Side-chain swaps in a nanobody against a Marinilabilia DNA alkylation repair enzyme

The target is a DNA alkylation repair enzyme from Marinilabilia: MKFFTVQPEIDRQIESVMRRIRNLKDGETADLMKESGARYRQNYGVSVVYLRKIAGDFPKSEALASRLWAREIRETMILATMLVDFESLPEESLNEWGQMLHTIELSEQIGRNLLSGEKVSPQFLIDWLRSEQVYAKYAAAMGIGWRLRLVGGDSFSELPDLMDEFRAMASDPQMMRAAGFALKMAGRYSSFKELIFNSVKEWTKDDNVCISETGKDVVFELEAFM

The starting nanobody, numbered sequentially rather than by an antibody scheme, is: QVQLVESGGGLVQAGGSLRLSCAASGRTLRLDAMGWFRQAQGKEREFVATINWRDGLTYYTNSVKGRFTISRDDATNTVYLQMNSLKPEDTAIYYCAADDFWFLSFFEEFFEEDYWGQGTQVTVSS

Folding the sequences together gives this model.
Amino acid sequence: MKFFTVQPEIDRQIESVMRRIRNLKDGETADLMKESGARYRQNYGVSVVYLRKIAGDFPKSEALASRLWAREIRETMILATMLVDFESLPEESLNEWGQMLHTIELSEQIGRNLLSGEKVSPQFLIDWLRSEQVYAKYAAAMGIGWRLRLVGGDSFSELPDLMDEFRAMASDPQMMRAAGFALKMAGRYSSFKELIFNSVKEWTKDDNVCISETGKDVVFELEAFM
Amino acid sequence: QVQLVESGGGLVQAGGSLRLSCAASGRTLRLDAMGWFRQAQGKEREFVATINWRDGLTYYTNSVKGRFTISRDDATNTVYLQMNSLKPEDTAIYYCAADDFWFLSFFEEFFEEDYWGQGTQVTVSS
């Protein structure tokens, strides 16, 4: 059970956030998301573009983000990932957030908004990538891929040591796209391109269809840049 | 390596309709999403509508819901935007965009590195 101290300014910020979410509620979109398998305790159907605009009106704050996350509403959980920097949360708290991940969407959002940061330790991402929690693995792969895309090829020099982990993810239909994304982002850089290409070229011959399709997707992408 | 060509823009009276088309060519085998964005003079480019290529789900900005419909033709790699009940505030340059690594979340954002068309002007007179 999580308890929060009374903080009137944070309470006012939460009220303001909730008002804006309710004003943008889209029940039809929420229903379509539920039909596609995106299951949240509560879902207002608000687009991520509007959520990013909402986040822009509030300062980054561990206190606000932690309360928004704890509400377990799709919109407040996504906003929490936009409203805190990695270094502002204790590692124990971030690991708890990782265990609470339960949709691909949320895994993609935490990966892009929080785990892609330059100050995220490579070992933290590696630990999540190696965990037993599917959504945490997905989020770590997304964080690695976005970090490479947004910061540059040298922002995650550990990637070649993780090819077995990415291959294991690629064998699973739930995770294969996240592995493919990370490999495609890395493969655009000369420091990784040949290693990745040679490794995934062998995947294209694999009996596991998820691995072979991921390999073909990555090879196709890399050939466009060769 | 993907090229996007928009067409169908023009001048129309308020309450009228237009249909925009965007044909994708080149290395289109892996397109995951296509969409429309618009930019009014002096404003930031804003999301209008997207369609996920794999599941067919569509997403709209709130100001166009019920008036605009995005659709696709898989045989020609073409996306359409049917714009009905047009208002002067719909006046903008409309850009087509395509993304080859669509995420499973509801994305209404395309990035500078994605594929963009040249744009087509839509002007709605009062």
């Amino acid at each position: 059970m999580k308890f929060f101290t009374v903080q009137p300014e944070i309470d006012r910020q939460i009220e303001s956030v909730m008002r804006r979410i309710r004003n943008l509620k889209d029940g039809e979109t929420a229903d379509l998301m539920k039909e596609s398998g995106a299951r949240y305790r509560q879902n207002y159907g608000v687009s991520v573009v509007y959520l990013r605009k909402i986040a822009g009106d509030f300062p980054k704050s561990e206190a606000l983000a932690s309360r928004l996350w704890a509400r377990e509403i799709r919109e407040t959980m996504i906003l929490a990932t936009m409203l805190v920097d990695f270094e502002s949360l204790p590692e124990e708290s971030l690991n708890e957030w990782g265990q609470m991940l339960h949709t691909i969407e949320l895994s993609e959002q935490i990966g892009r908004n929080l785990l892609s940061g330059e100050k995220v330790s490579p070992q933290f991402l590696i630990d999540w990538l190696r965990s037993e929690q599917v959504y945490a693995k997905y989020a770590a792969a997304m964080g690695i891929g976005w970090r490479l895309r947004l910061v540059g090829g040298d922002s995650f020099s550990e990637l070649p040591d993780l090819m077995d982990e990415f291959r294991a993810m690629a064998s699973d239909p739930q995770m294969m796209r996240a592995a493919g994304f990370a490999l495609k982002m890395a493969g655009r850089y000369s420091s990784f391109k040949e290693l990745i290409f040679n490794s995934v070229k062998e995947w294209t011959k694999d009996d596991n269809v998820c691995i072979s399709e991921t390999g073909k997707d990555v090879v196709f992408e890399l050939e466009a840049f060769m | 390596q993907v090229q996007l060509v928009e067409s169908g823009g023009g001048l129309v009276q308020a309450g009228g309709s237009l249909r925009l088309s965007c044909a994708a060519s080149g290395r289109t085998l892996r397109l995951d999403a296509m969409g429309w964005f618009r930019q009014a003079q002096g404003k930031e480019r804003e999301f209008v509508a997207t369609i996920n290529w794999r599941d067919g789900l569509t997403y709209y900005t709130n100001s166009v819901k019920g008036r605009f419909t995005i659709s696709r033709d898989d045989a020609t790699n073409t996306v359409y935007l049917q714009m009905n009940s047009l208002k002067p505030e719909d006046t903008a340059i409309y850009y087509c965009a395509a993304d080859d690594f669509w995420f499973l979340s509801f994305f209404e954002e395309f990035f500078e590195e994605d594929y963009w068309g040249q744009g087509t002007q839509v002007t709605v007179s009062s």

Every structure and binding outcome here is a computer prediction, not a measurement.

Mutant 1. Combining p.Arg30Val in CDR1, p.Arg54His in CDR2 and p.Phe101Gln in CDR3 yields a binder predicted to grip the target less firmly than the starting design. Neither version can be placed reliably on the target, so contacts cannot explain the loss. The starting design remains the running best.

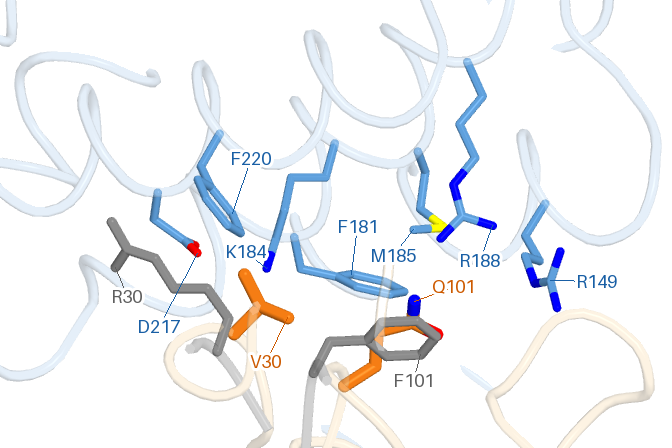
The swaps p.Phe101Gln and p.Arg30Val, with old side chains in gray, new ones in orange, and target residues including Phe181, Lys184 and Phe220 in blue. Each close-up shows one of several predicted models, with close polar atoms joined by dashes; a bond that most other predictions lack is treated as absent in the text.

Mutant 2. With p.Arg54Phe in CDR2 and p.Leu104Arg and p.Ser105Ile in CDR3, the modelled grip loosens. The binding orientation is still uncertain, and no single swap can be blamed. All are dropped.

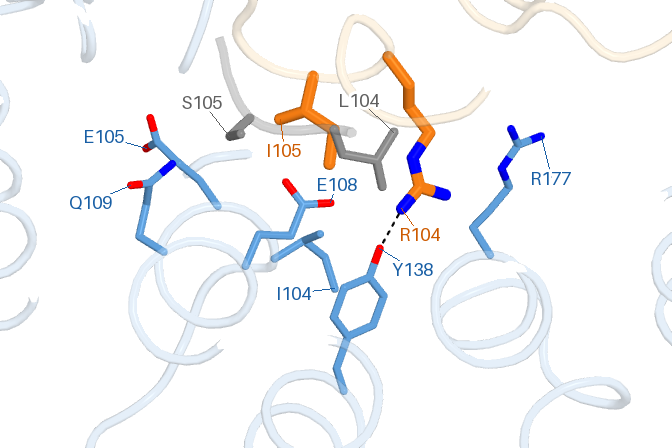
The swaps p.Leu104Arg and p.Ser105Ile with target Ile104, Glu105, Glu108 and Gln109.

Mutant 3. Against the running best, the variant carrying p.Arg30Phe in CDR1 and p.Phe111Val in CDR3 loses on predicted affinity. One loop gains an aromatic ring and another gives one up, but there is no trustworthy complex to interpret. Neither swap is kept.

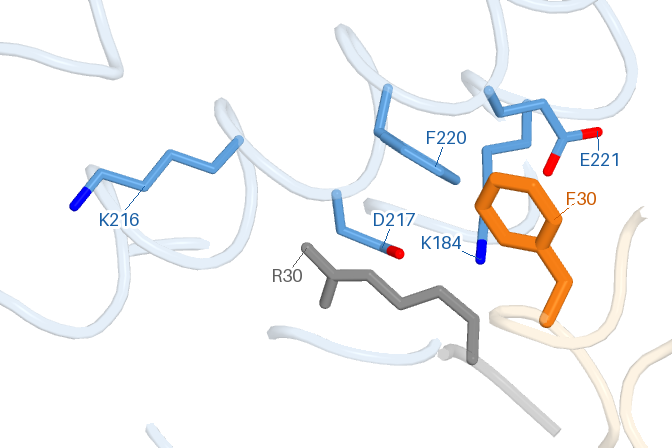
The swap p.Arg30Phe with target Lys216, Asp217 and Phe220.

Mutant 4. For p.Asp100Ser and p.Leu104Glu, both in CDR3, the model expects binding to rise sharply. A credible complex now appears. Binder Ser100 makes a hydrogen bond to target Glu221 and a backbone hydrogen bond to target Lys184. Binder Glu104 lies against the target's helical Ile104, Glu105 and Glu108, with a backbone hydrogen bond to the last. Removing an aspartate near target Glu221 may relieve charge repulsion, although the effects of the swaps cannot be separated. This becomes the running best.

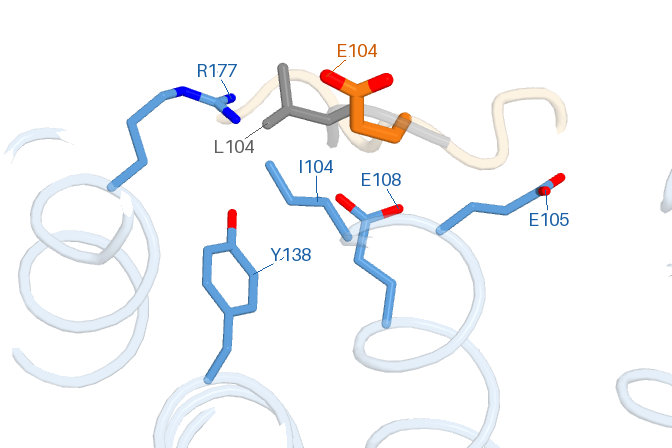
The swap p.Leu104Glu with target Ile104, Glu105 and Glu108.

Mutant 5. Once p.Glu112Asp is introduced in CDR3, the nanobody is predicted to become a tighter binder. Neither the glutamate nor the shorter aspartate keeps steady contact with the target, but binder Glu109 now rests against target Val49. The benefit may be indirect, perhaps through the shape of the loop. The swap is carried forward.

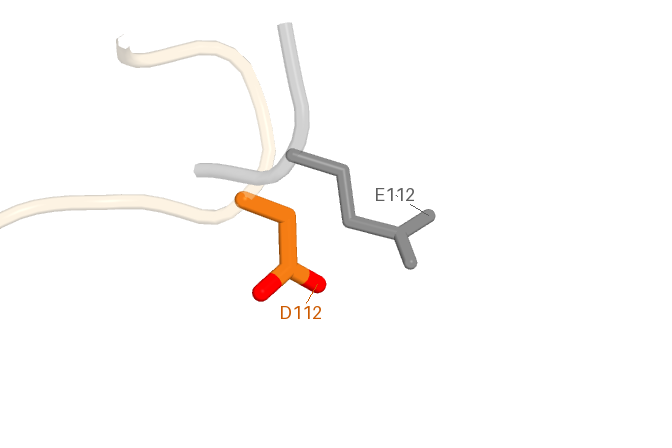
The swap p.Glu112Asp, with the old binder laid onto the new pose and no target residue near enough to draw.

Mutant 6. The CDR3 swap p.Phe106Asp yields a binder expected to grip far less firmly than the running best. The phenylalanine lies across target Glu108, Gln109 and Arg112, whereas the aspartate forms a salt bridge with target Arg52. Binder Asp99 also loses its bridge to target Arg149. New contacts, including a bridge from binder Arg30 to target Glu213, do not make up the difference. Long polar side chains have hydrocarbon stems, and a ring probably covers these better than a small acid can. Binder Phe106 stays.

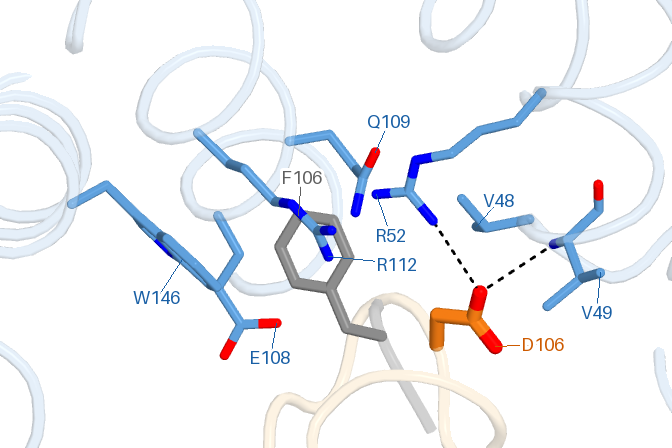
The swap p.Phe106Asp with target Arg52, Glu108, Gln109 and Arg112.

Mutant 7. The computed grip of the p.Tyr115Phe variant neither tightens nor loosens appreciably. At this end of CDR3, tyrosine only grazes target Phe225, while phenylalanine, lacking the hydroxyl, settles against it. Binder Tyr59 and Asn62 gain contacts with target Ser47 and Tyr50, respectively, but binder Ser105 and Phe106 lose some packing. The gains and losses may cancel, and the running best is unchanged.

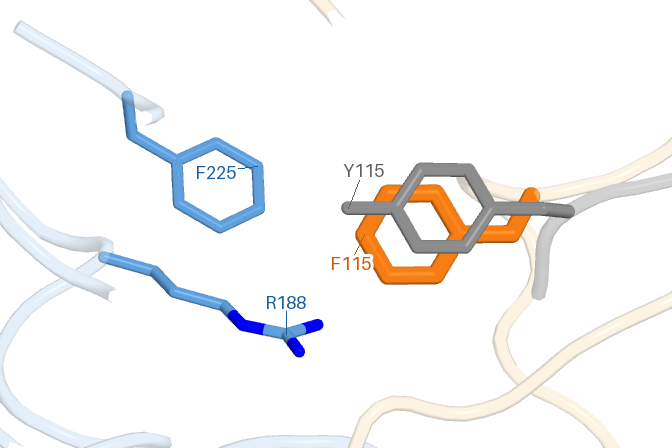
The swap p.Tyr115Phe with target Arg188 and Phe225.

Mutant 8. Against the running best, the CDR3 variant with p.Phe106Asp and p.Glu113Asp loses on predicted affinity. Binder Asp106 trades the ring's packing for salt bridges to target Arg52 and Arg112 and a hydrogen bond to target Gln109. Binder Asp113 bridges target Arg149 and Arg188, where glutamate reaches only Arg149. The loss is milder than with p.Phe106Asp alone, suggesting that Asp113 helps, though even well-paired charges fail to replace the ring. The mutant is set aside.

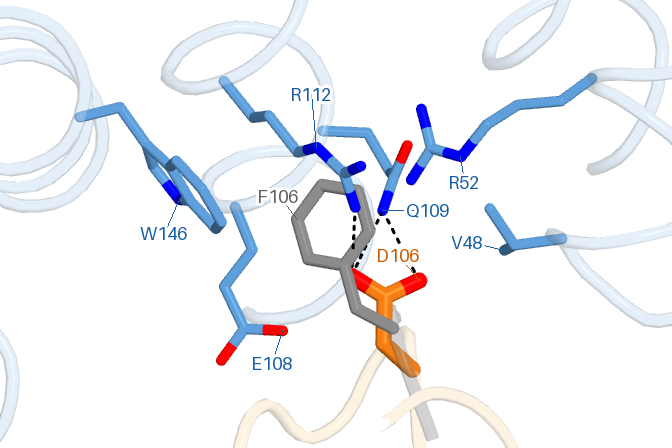
The swap p.Phe106Asp with target Arg52, Gln109, Arg112 and Trp146.

Mutant 9. For p.Leu29Ser in CDR1, p.Leu57Ser in CDR2 and p.Glu113Asp in CDR3, the model expects binding to rise. Before and after, binder position 29 only brushes target Phe220, and position 57 has no lasting contact. Binder Asp113 keeps the packing and salt bridge with target Arg149 and adds a bridge to target Arg188. Elsewhere, binder Arg27 gains contacts with target Phe220 and Glu223, while binder Asp99 loses its bridge to target Arg149 and binder Glu109 leaves target Val49. Asp113 is a plausible contributor, but this mutant does not isolate it. All three swaps enter the running best.

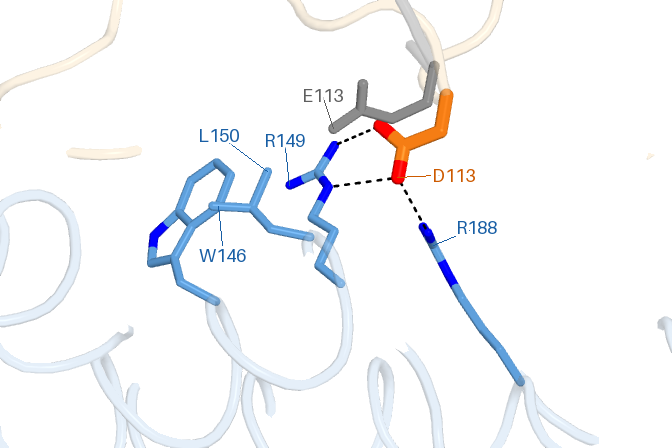
The swap p.Glu113Asp with target Trp146, Arg149 and Arg188.

Mutant 10. Once p.Arg27Tyr in CDR1, p.Arg54Lys in CDR2 and p.Phe106Ser in CDR3 are introduced, the nanobody becomes a much weaker binder in the model. Binder Tyr27 still touches target Phe220 but lacks arginine's hydrogen bond to that residue's backbone and its salt bridge to target Glu223. Binder Lys54 leaves a positive charge beside target Arg177, as before. Binder Ser106 offers only a hydrogen bond to target Gln109 in place of the ring's packing. The losses at 27 and 106 could both matter, and nothing is kept.

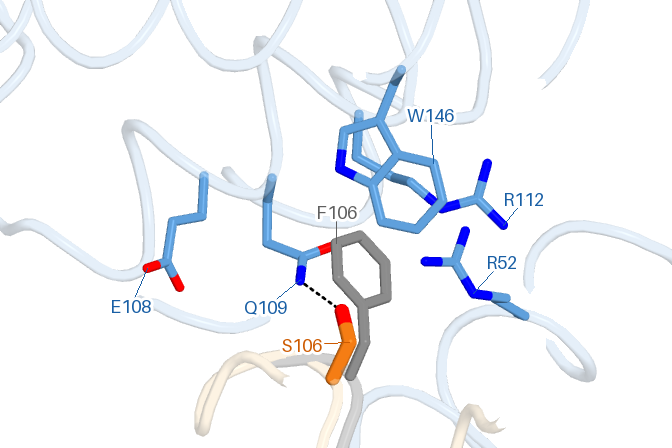
The swap p.Phe106Ser with target Glu108, Gln109 and Arg112.

Mutant 11. Pairing p.Phe103Asn with p.Glu104Lys in CDR3 yields a binder predicted to grip far less firmly. Binder Phe103 nestles against target Glu108, Met142, Trp146 and Phe181, a largely hydrophobic patch, whereas asparagine touches and hydrogen-bonds only to Glu108. Binder Lys104 loses the glutamate's hold on target Ile104 and Glu108 and finds no steady partner, despite the acids nearby. Uncovering the hydrophobic patch is probably costly, but either swap could drive the result. Both are discarded.

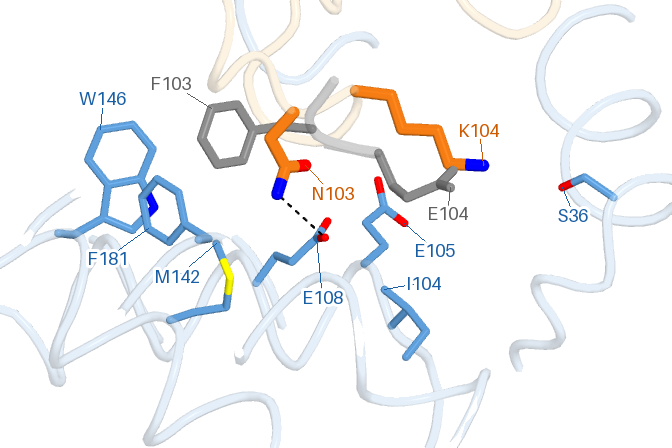
The swaps p.Phe103Asn and p.Glu104Lys with target Ile104, Glu108, Met142, Trp146 and Phe181.

Mutant 12. The modelled grip of the CDR3 variant p.Ser105Tyr loosens. Serine fits against target Glu105 and Gln109 and hydrogen-bonds to target Glu108 and Gln109. Tyrosine keeps the Glu105 contact but reaches toward target Met33, Ser36 and Ala38, giving up the original hydrogen bonds. The ring seems too bulky for this close approach to the helix, and the swap is dropped.

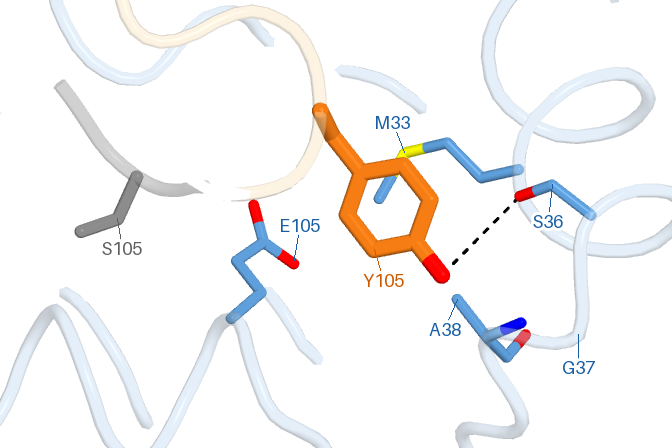
The swap p.Ser105Tyr, with the old binder laid onto the new pose, beside target Met33, Ser36, Ala38 and Glu105.

Mutant 13. Against the running best, the CDR3 variant with p.Asp99Ser and p.Ser105Ala wins on predicted affinity. Binder Asp99 only skims target Arg149, and serine there has no stable contact. Binder Ala105 retains the packing against target Glu105 and Gln109 and the backbone hydrogen bond to target Glu108, but sheds serine's other hydrogen bonds. Binder Glu104 shifts its packing from target Glu108 to Glu105. These changes are mostly losses, so the contacts do not readily explain the gain. Both swaps are carried forward.

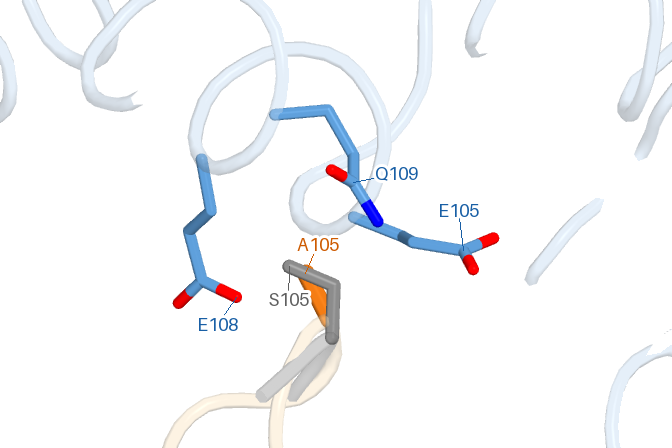
The swap p.Ser105Ala with target Glu105, Glu108 and Gln109.

Mutant 14. For p.Asp113Glu in CDR3, the model expects binding to fall steeply. The longer acid keeps the salt bridge to target Arg149 but loses the one to target Arg188, and binder Glu104 comes away from target Ile104, Glu105 and Glu108. This reversal isolates position 113: the charge is unchanged, so side-chain length appears to matter, perhaps also for seating the rest of the loop. Aspartate stays.

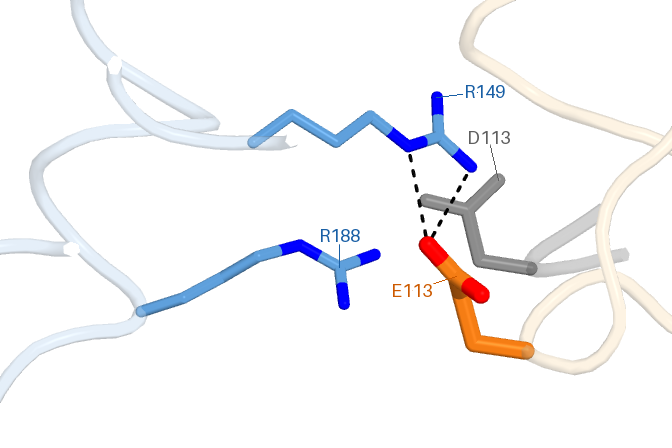
The swap p.Asp113Glu with target Arg149 and Arg188.

Mutant 15. Once p.Asp32Tyr in CDR1 and p.Phe106Ile in CDR3 are introduced, the nanobody is expected to become a far weaker binder. Tyrosine replaces the salt bridge from binder Asp32 to target Arg177 with a glancing contact. Isoleucine only grazes target Val48, Arg52 and Gln109, without reproducing the ring's packing. Hydrophobicity alone may be insufficient at 106, though the lost bridge clouds that inference. Neither swap is kept.

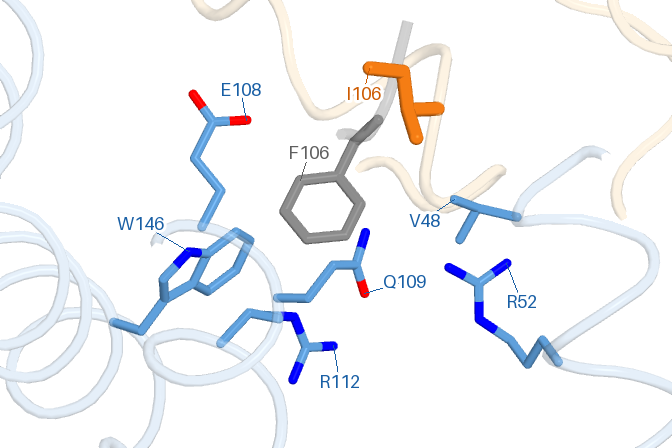
The swap p.Phe106Ile with target Val48, Arg52, Gln109 and Arg112.

Mutant 16. Combining p.Phe101Leu, p.Phe111Ser and p.Asp114Leu in CDR3 yields a binder with a far looser predicted grip than the running best. Binder position 101 moves from target Phe181 to Lys184 and Met185. Binder Ser111 gives up the ring's packing against target Arg112, Trp146 and Arg149, and binder Leu114 exchanges a salt bridge to target Arg149 for a faint touch on target Phe225. The whole nanobody also sits differently, so the loss cannot be assigned to one swap. The mutant is discarded.

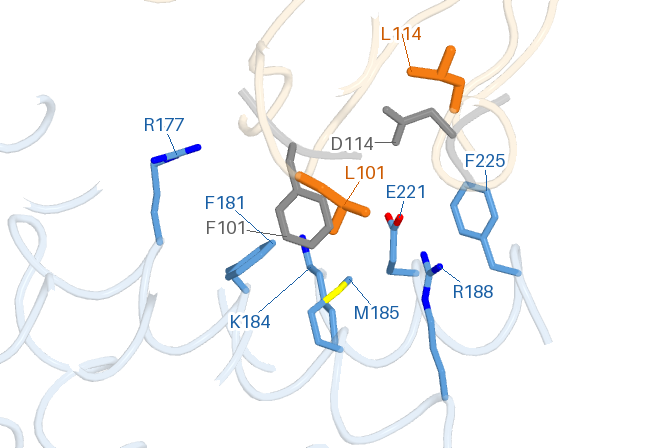
The swaps p.Phe101Leu and p.Asp114Leu with target Phe181, Lys184, Met185 and Phe225.

The best design overall is mutant 13, which has a confidently modelled interface and is predicted to bind far better than the start. It carries p.Leu29Ser, p.Leu57Ser, p.Asp99Ser, p.Asp100Ser, p.Leu104Glu, p.Ser105Ala, p.Glu112Asp and p.Glu113Asp.

Its sequence is: QVQLVESGGGLVQAGGSLRLSCAASGRTSRLDAMGWFRQAQGKEREFVATINWRDGSTYYTNSVKGRFTISRDDATNTVYLQMNSLKPEDTAIYYCAASSFWFEAFFEEFFDDDYWGQGTQVTVSS

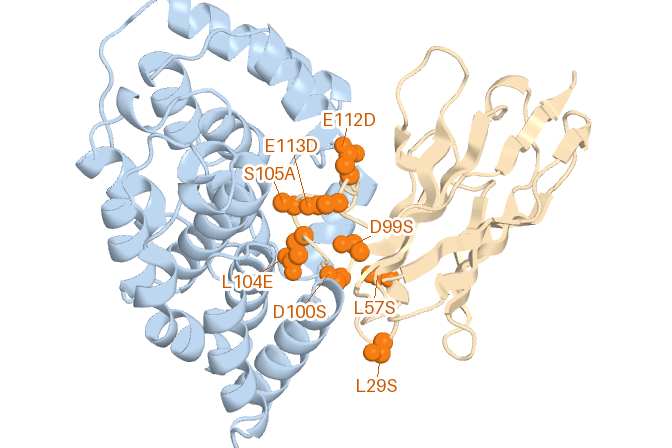
The whole final complex, with the target pale blue, the binder pale orange, and side chains that differ from the start as orange spheres.

For this target, the predictions favor a CDR3 that lays aromatic rings against the helices. Binder Phe101 and Phe103 cover target Phe181, with Phe103 extending to target Met142 and Trp146. Binder Phe106 and Phe111 both lie against target Arg112 and its neighbors. The evidence is most direct for Phe106, the only one of these swapped alone.

Around the rings, the predictions favor complementary charges. Binder Asp113 and Asp114 meet target Arg149, and the short acid at 113 also reaches target Arg188. Binder Glu109 pairs with target Arg52 and Arg112. In CDR1, binder Arg27, Arg30 and Asp32 pair with target Glu223, Glu213 and Arg177, respectively. The model also prefers binder Ser100 together with Glu104, a small residue at 105, and aspartate at 112, although that last residue has no steady target contact. The changes to avoid are trading ring packing for polar contacts, adding bulk at binder position 105, and lengthening the acid at 113.